# Reading a binder interface around a strand glutamate

The residue that stands out at this site is a glutamate on a β-strand: an acid with valine and cysteine just before it and tyrosines just after. The rest of the patch is largely greasy side chains and exposed loop backbone, so a binder has to satisfy one charge without giving up hydrophobic cover. The target is a DUF4183 domain-containing protein from *Peribacillus faecalis*, and the binder is a 70-residue minibinder. Everything here, structures and outcomes alike, was computed rather than measured: each mutant was judged on a predicted complex and how well its interface scored.

Target sequence: MDENHFFSPKKVEVCEYYTLSDGCRKMYTDEDALKEYSSETIFPPCEVSYYNLFINGVLQPPSAYCVEKGKLILKTADIPIRNAPIILQMIKL

Starting binder: SKEERAEKIKKLVELQIKILFITMEIAKKIREANKKGDDEKARQNLIILIGYNIILRIILIEIQKLLQQN

Folding the sequences together gives this model.
Amino acid sequence: MDENHFFSPKKVEVCEYYTLSDGCRKMYTDEDALKEYSSETIFPPCEVSYYNLFINGVLQPPSAYCVEKGKLILKTADIPIRNAPIILQMIKL
Amino acid sequence: SKEERAEKIKKLVELQIKILFITMEIAKKIREANKKGDDEKARQNLIILIGYNIILRIILIEIQKLLQQN
């Protein structure tokens, strides 16, 4: 990722993934995306500088989730209430 | 009290929601700047976004403290 900065400064990108909790699951994939609101698929950690995860408008600490290519995995004991918005922001510096 | 703590948490959550919407607007501005090739505007908006990310982290820490006072 960083090697692209030598000759052409890397563009800043902010990508967003949107879905809704079904009240039952802790794992969400690209197939769960609300396409009208999502700008991209879920990028793995090696392609982003950092994430912000909001569940029902509340920012989650990094220890509360794990991201893999195409997957968002919630690590808390609690499952988000049904229809809670889940918004993953992917910031590429 | 529990009632005072709950009201503080509610206000902090409301503030996080406002900041979330602000960061979403900043993300749109960055994407628009990238489409135009305006790298300076994209980076100026990134600096603003980083500032809001710091505020979000401060709010998260405060909410976590209040939740641990049970």

The glutamate is the target's Glu16. In the starting model, Arg31 on the binder's helix 1 formed a salt bridge with it. Helix 1 also ran past the target's Gly57–Leu59 loop, while helix 2 covered Leu59, Pro61 and the Val12/Leu93 area. Each mutant below carried one substitution on the best design so far, which I'll call the incumbent.

## Helix 1 beside the Gly57–Leu59 loop

The binder with Q16R should bind the target less avidly than the incumbent, according to the model, so the starting design stayed in place. Gln16 sits on helix 1, where its side chain hydrogen-bonded to the backbone of the target's Leu59. The arginine's position could not be predicted with confidence. Probably its longer, charged side chain was a poor replacement for a neutral amide here.

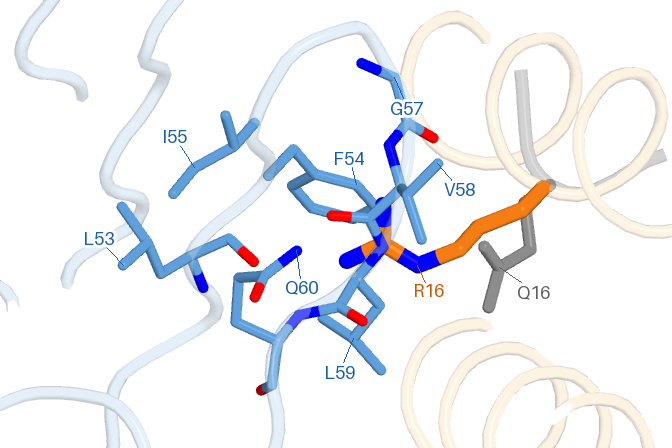
Q16R on helix 1, laid onto the earlier design's pose, with the old side chain in gray, the new one in orange and target residues including Gly57, Val58 and Leu59 in blue. Throughout, dashed lines are the polar contacts of just the one model drawn; the text counts only contacts that most of the models share.

Variant L20W behaved as a compromised binder in the predictions, and the incumbent was kept. Leu20, further along helix 1, packed on the target's Phe54 and Ile87. The tryptophan had no reliably predicted placement against them. Its much greater bulk is the likely problem, since the space had been filled by a leucine.

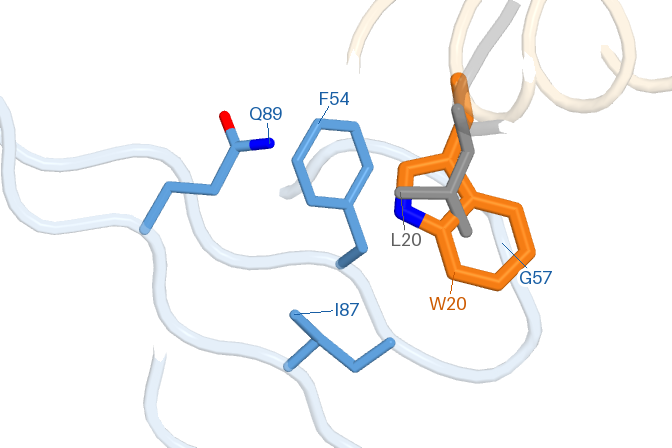
L20W on helix 1, shown with the target's Phe54, Gly57, Ile87 and Gln89.

With Q16A in place, the binder was predicted to underperform the incumbent, which again stood. This was the same helix 1 position as Q16R, approached from the other direction: a small side chain instead of a large one. Alanine has no polar group in its side chain, so it could not replace glutamine's hydrogen bond to the backbone of the target's Leu59. That loss is the simplest explanation, although the model was unsure of the local pose.

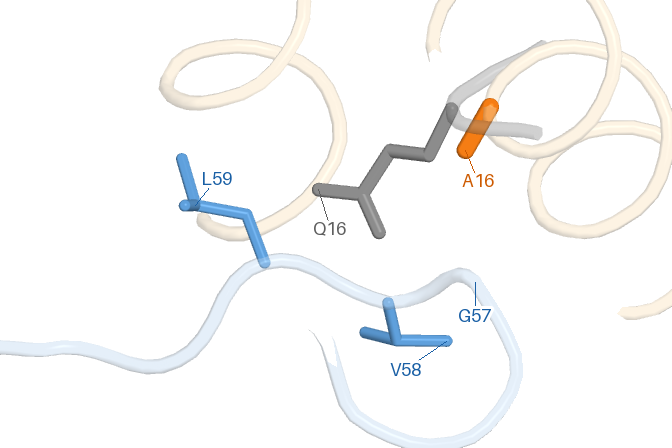
Q16A on helix 1, shown with the target's Gly57, Val58 and Leu59.

The binder with V13A should bind the target about as avidly as the incumbent, by the same predictions, and was not carried forward. Val13, on helix 1, packed on the target's Val58; alanine made only slight contact with it. Helix 2's Asp39 also lost its salt bridge with the target's Lys11. That the prediction held level suggests valine's packing had been worth little.

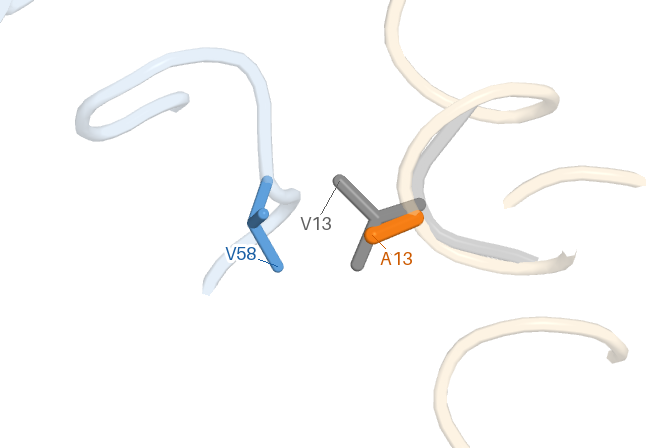
V13A on helix 1, shown with the target's Val58.

## The length of helix 1, from Asn34 back to Val13

Variant N34R behaved as a compromised binder in the modelling, so the incumbent remained. Asn34 sits late in helix 1, where its side chain hydrogen-bonded to the backbone of the target's Val12. The model could not settle on a position for the arginine. The target's Lys10 and Lys11 come just before Val12, so repulsion between like charges may have contributed.

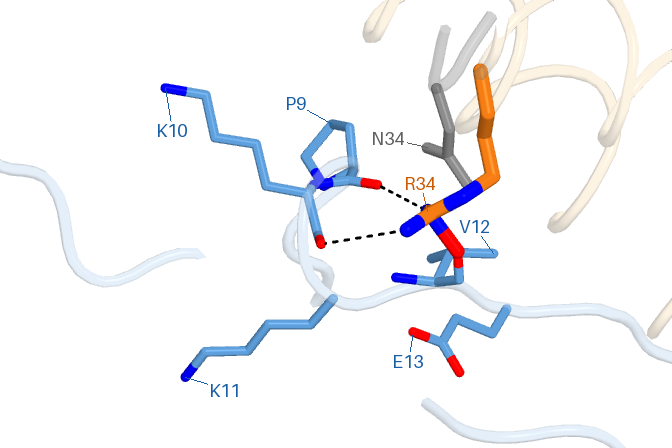
N34R on helix 1, shown with the target's Pro9, Lys10, Lys11, Val12 and Glu13.

With T23Y in place, the binder was predicted to underperform the incumbent by a wide margin, and the substitution was dropped. Thr23, mid-helix 1, made a hydrogen bond to the target's Gln89. Tyrosine also has a hydroxyl, but it is carried on a large aromatic ring, and no dependable pose emerged. Size is the likelier culprit than lost polarity.

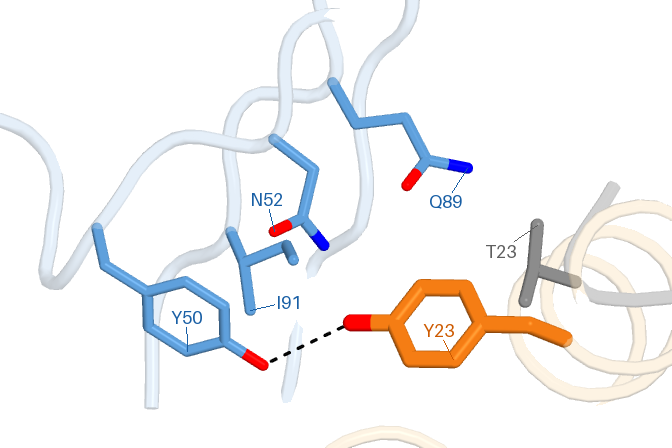
T23Y on helix 1, shown with the target's Tyr50, Asn52, Gln89 and Ile91.

The binder with V13K should bind the target more avidly than the incumbent, on the model's evidence, and it became the new incumbent. Lysine kept the packing on the target's Val58 that valine had made, plausibly through the hydrocarbon part of its side chain. Elsewhere, helix 2's Asn53 stopped packing on the target's Tyr50. The listed contacts therefore show how lysine was tolerated, but not why the prediction improved.

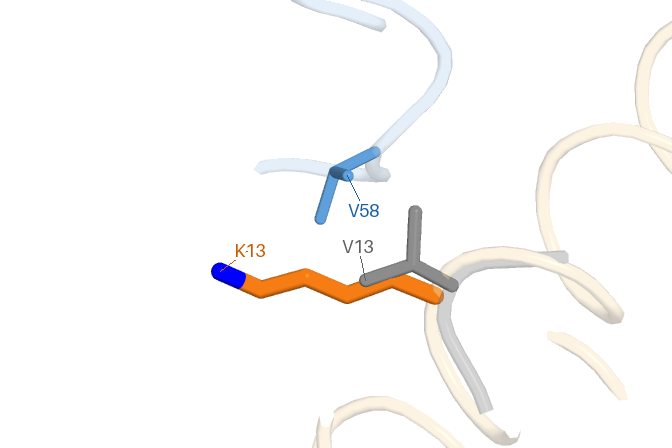
V13K on helix 1, shown with the target's Val58.

## Helix 2 and the strand edge, with Gln89 between

Variant L46F behaved as an improved binder in the predictions and was carried forward. Leu46, on helix 2, packed on the target's Val12 and Leu93. Phenylalanine held both contacts and added Ile91. A larger hydrophobic side chain covering more of a hydrophobic patch is a reasonable explanation.

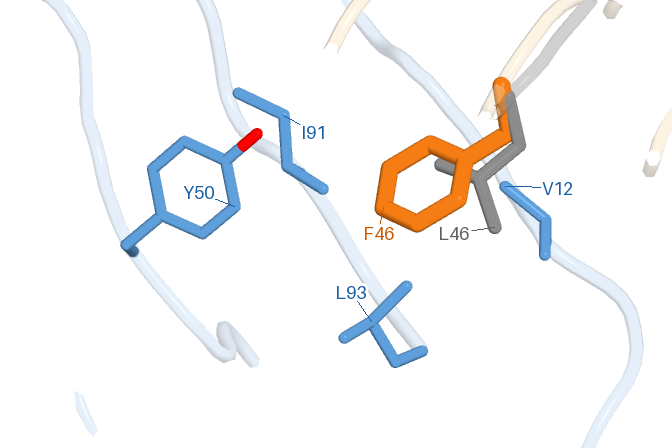
L46F on helix 2, shown with the target's Val12, Tyr50, Ile91 and Leu93.

With T23L in place, the binder was predicted to fall far short of the incumbent, which kept its place. Threonine's hydrogen bond to the target's Gln89 disappeared, and leucine touched Glu16, Phe54 and Gln89 only lightly. Neighboring Met24 lost its packing on the target's Ile87, while Arg57 on helix 2 gained packing on Leu59. Leucine cannot hydrogen-bond through its side chain, which probably left Gln89 without its polar partner.

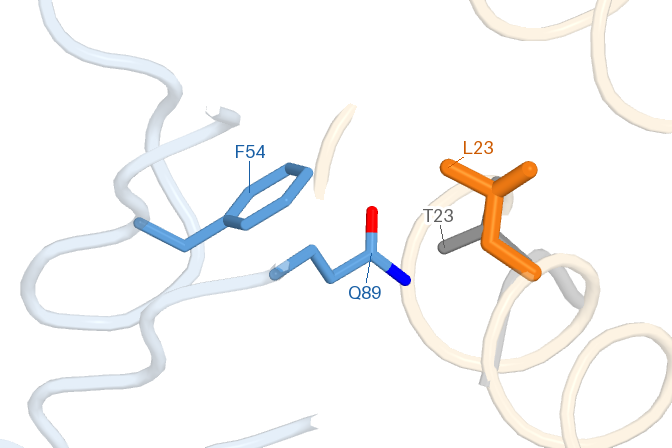
T23L on helix 1, shown with the target's Phe54 and Gln89.

The binder with L60V should bind the target far less avidly than the incumbent, the model indicated, and was set aside. Leu60, late in helix 2, packed on the target's Leu59 and Pro61. Valine kept Leu59 but lost Pro61, and Lys13 on helix 1 lost its packing on Val58. Valine's shorter side chain probably left the surface less well covered.

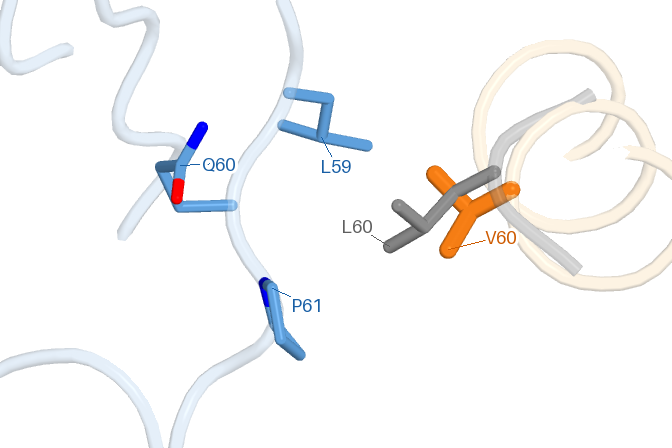
L60V on helix 2, shown with the target's Leu59, Gln60 and Pro61.

## Target Lys11 and the Phe54/Ile87 surface

Variant D39Y behaved as an improved binder in the computed complex, making it the new incumbent. Position 39 is on helix 2. The starting model had a salt bridge there between Asp39 and the target's Lys11, but in the incumbent of this round the aspartate hardly reached that lysine. Tyrosine packed on it. An aromatic ring can lie well against a lysine side chain, which may explain the gain.

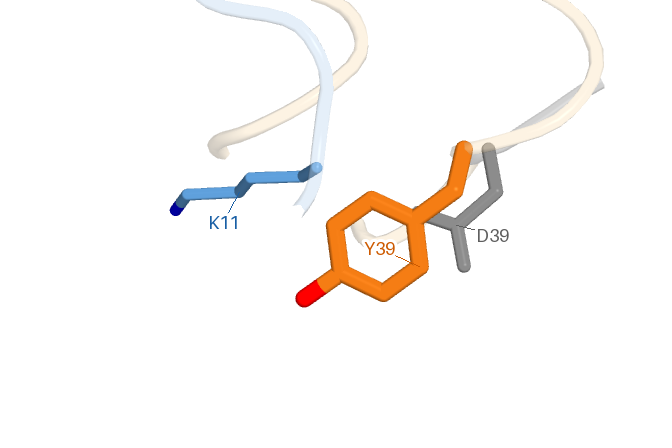
D39Y on helix 2, shown with the target's Lys11.

With L20F in place, the binder was predicted to underperform the incumbent heavily, and the leucine stayed. The contacts alone would not have suggested this: phenylalanine still packed on the target's Phe54 and Ile87 and even added Gly57. As with L20W, an aromatic ring may simply be too large here, but the contact list does not prove it.

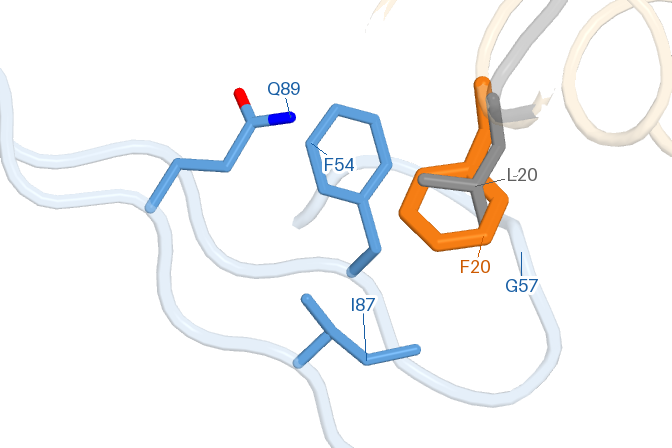
L20F on helix 1, shown with the target's Phe54, Gly57, Ile87 and Gln89.

## Target Glu16 and Gly57

The binder with R31K should bind the target far less avidly than the incumbent, as modelled, so Arg31 was retained. That arginine, on helix 1, formed the salt bridge with the target's Glu16, hydrogen-bonded through its side chain to the backbone of Val14, and packed on Ser39. Lysine made only light contact with Val14 and Ser39, and the salt bridge was gone. Positive charge alone was apparently not enough; arginine's larger head group can serve several partners at once.

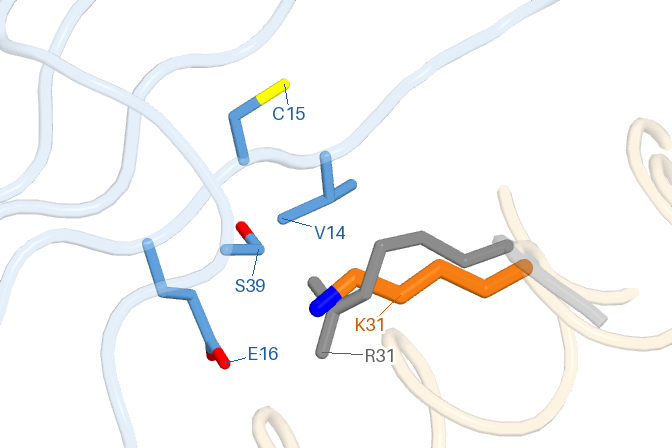
R31K on helix 1, shown with the target's Val14, Cys15, Glu16 and Ser39.

Variant I17T behaved as an improved binder in the predictions and was carried forward. Ile17, on helix 1, had packed on the target's Gly57. Threonine's side chain hydrogen-bonded to that glycine's backbone instead, and a backbone-to-backbone hydrogen bond formed between the same two residues. Glycine has no side chain to pack against, so a polar partner for its backbone plausibly suits it better.

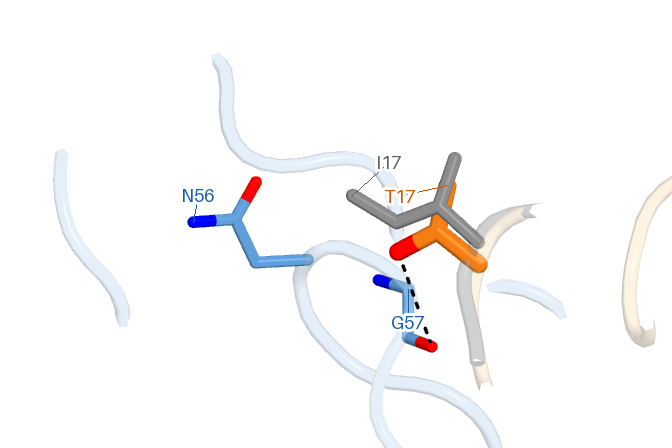
I17T on helix 1, shown with the target's Asn56 and Gly57.

## Leu60, Gln16 and Arg31 on the updated background

With L60E in place, the binder was predicted to underperform the incumbent by a large margin, and it was rejected. The glutamate left the target's Leu59 and Pro61 and packed on Val58 instead. Lys13 lost its packing on Val58, Gln16 its hydrogen bond to Leu59, and Thr17 its backbone hydrogen bond to Gly57. New contacts from Met24, Phe46 and Asn53 did not compensate. A charged side chain was probably a poor match for this hydrophobic spot.

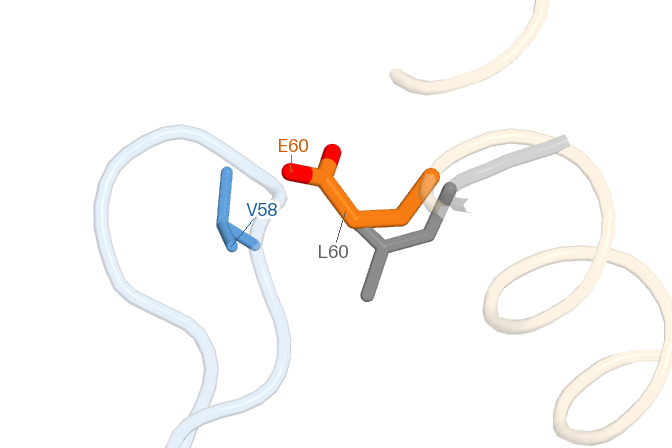
L60E on helix 2, with the old binder laid onto the new pose, shown with the target's Val58.

The binder with Q16A, now tried on the updated background, should bind the target far less avidly than the incumbent, by prediction, and the glutamine was kept. Gln16 now packed on the target's Val58 and Leu59 as well as hydrogen-bonding to Leu59's backbone. Alanine retained only a light touch on Gly57, and both of Thr17's hydrogen bonds to that glycine vanished. Losing glutamine's reach and polarity together is the likely cause.

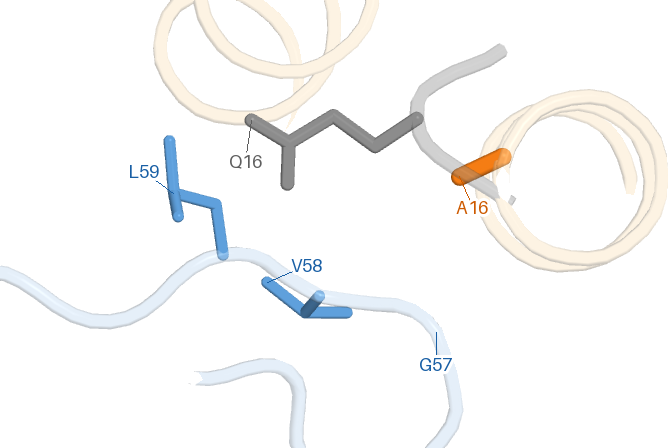
Q16A on helix 1 of the updated binder, shown with the target's Gly57, Val58 and Leu59.

Variant R31L behaved as a compromised binder in the modelling, and the incumbent stood. Leucine found no stable contact with the target, so the salt bridge to Glu16, the hydrogen bond to Val14's backbone and the packing on Ser39 all went. Met24 also lost its packing on Glu16, and Asn53 its hydrogen bond to Tyr50. An uncharged side chain cannot pair with an acid, which fits the result.

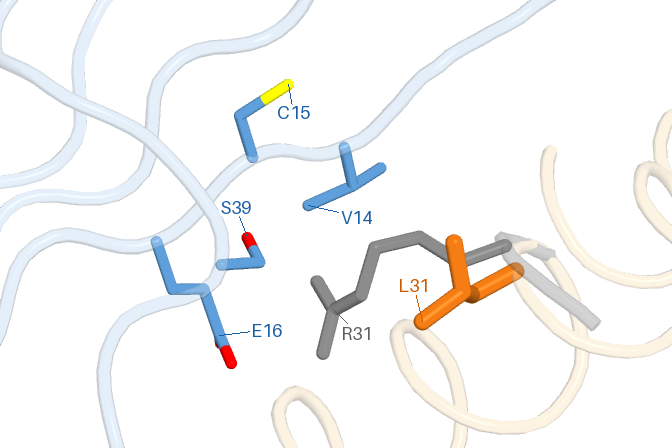
R31L on helix 1, shown with the target's Val14, Cys15, Glu16 and Ser39.

## The resulting binder

The overall best design was the incumbent carrying V13K, L46F, D39Y and I17T. It was predicted to be far better than the starting binder, with a confidently modelled interface.

Final binder: SKEERAEKIKKLKELQTKILFITMEIAKKIREANKKGDYEKARQNFIILIGYNIILRIILIEIQKLLQQN

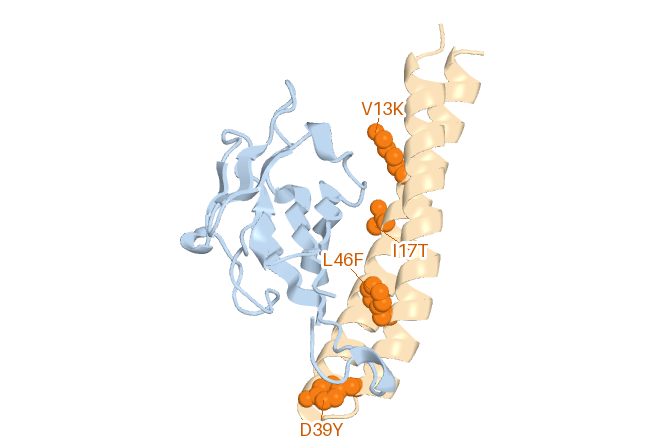
The whole final complex, with the target in pale blue, the binder in pale orange and the side chains that differ from the start as orange spheres.

## What this site wants from a binder

The predictions favored arginine at position 31, opposite the target's Glu16. Lysine and leucine both fared worse, so neither charge without the full set of contacts nor hydrophobicity was a substitute.

Along the loop, they favored side chains that can hydrogen-bond to exposed backbone: threonine at 17 for Gly57 and glutamine at 16 for Leu59. Asparagine at 34 did the same job at Val12, though only arginine was tested against it. Threonine at 23 suited Gln89, where a bulky tyrosine and a nonpolar leucine both failed in the model.

The hydrophobic positions were particular about size. Leucine at 20 was preferred against Phe54 and Ile87, and both larger aromatics were predicted to be worse. Leucine at 60 was preferred over shorter valine and charged glutamate. At 46, phenylalanine was favored because, it seems, the Val12/Ile91/Leu93 patch had room for it. Tyrosine at 39 was favored against Lys11.

Lysine at 13 was also favored beside Val58, but its benefit remains unexplained. The model's main warnings were against trimming Gln16, crowding Leu20 or Thr23, and putting a charge at Leu60. A longer contact list was no guarantee either: L20F gained a contact and still fell well behind.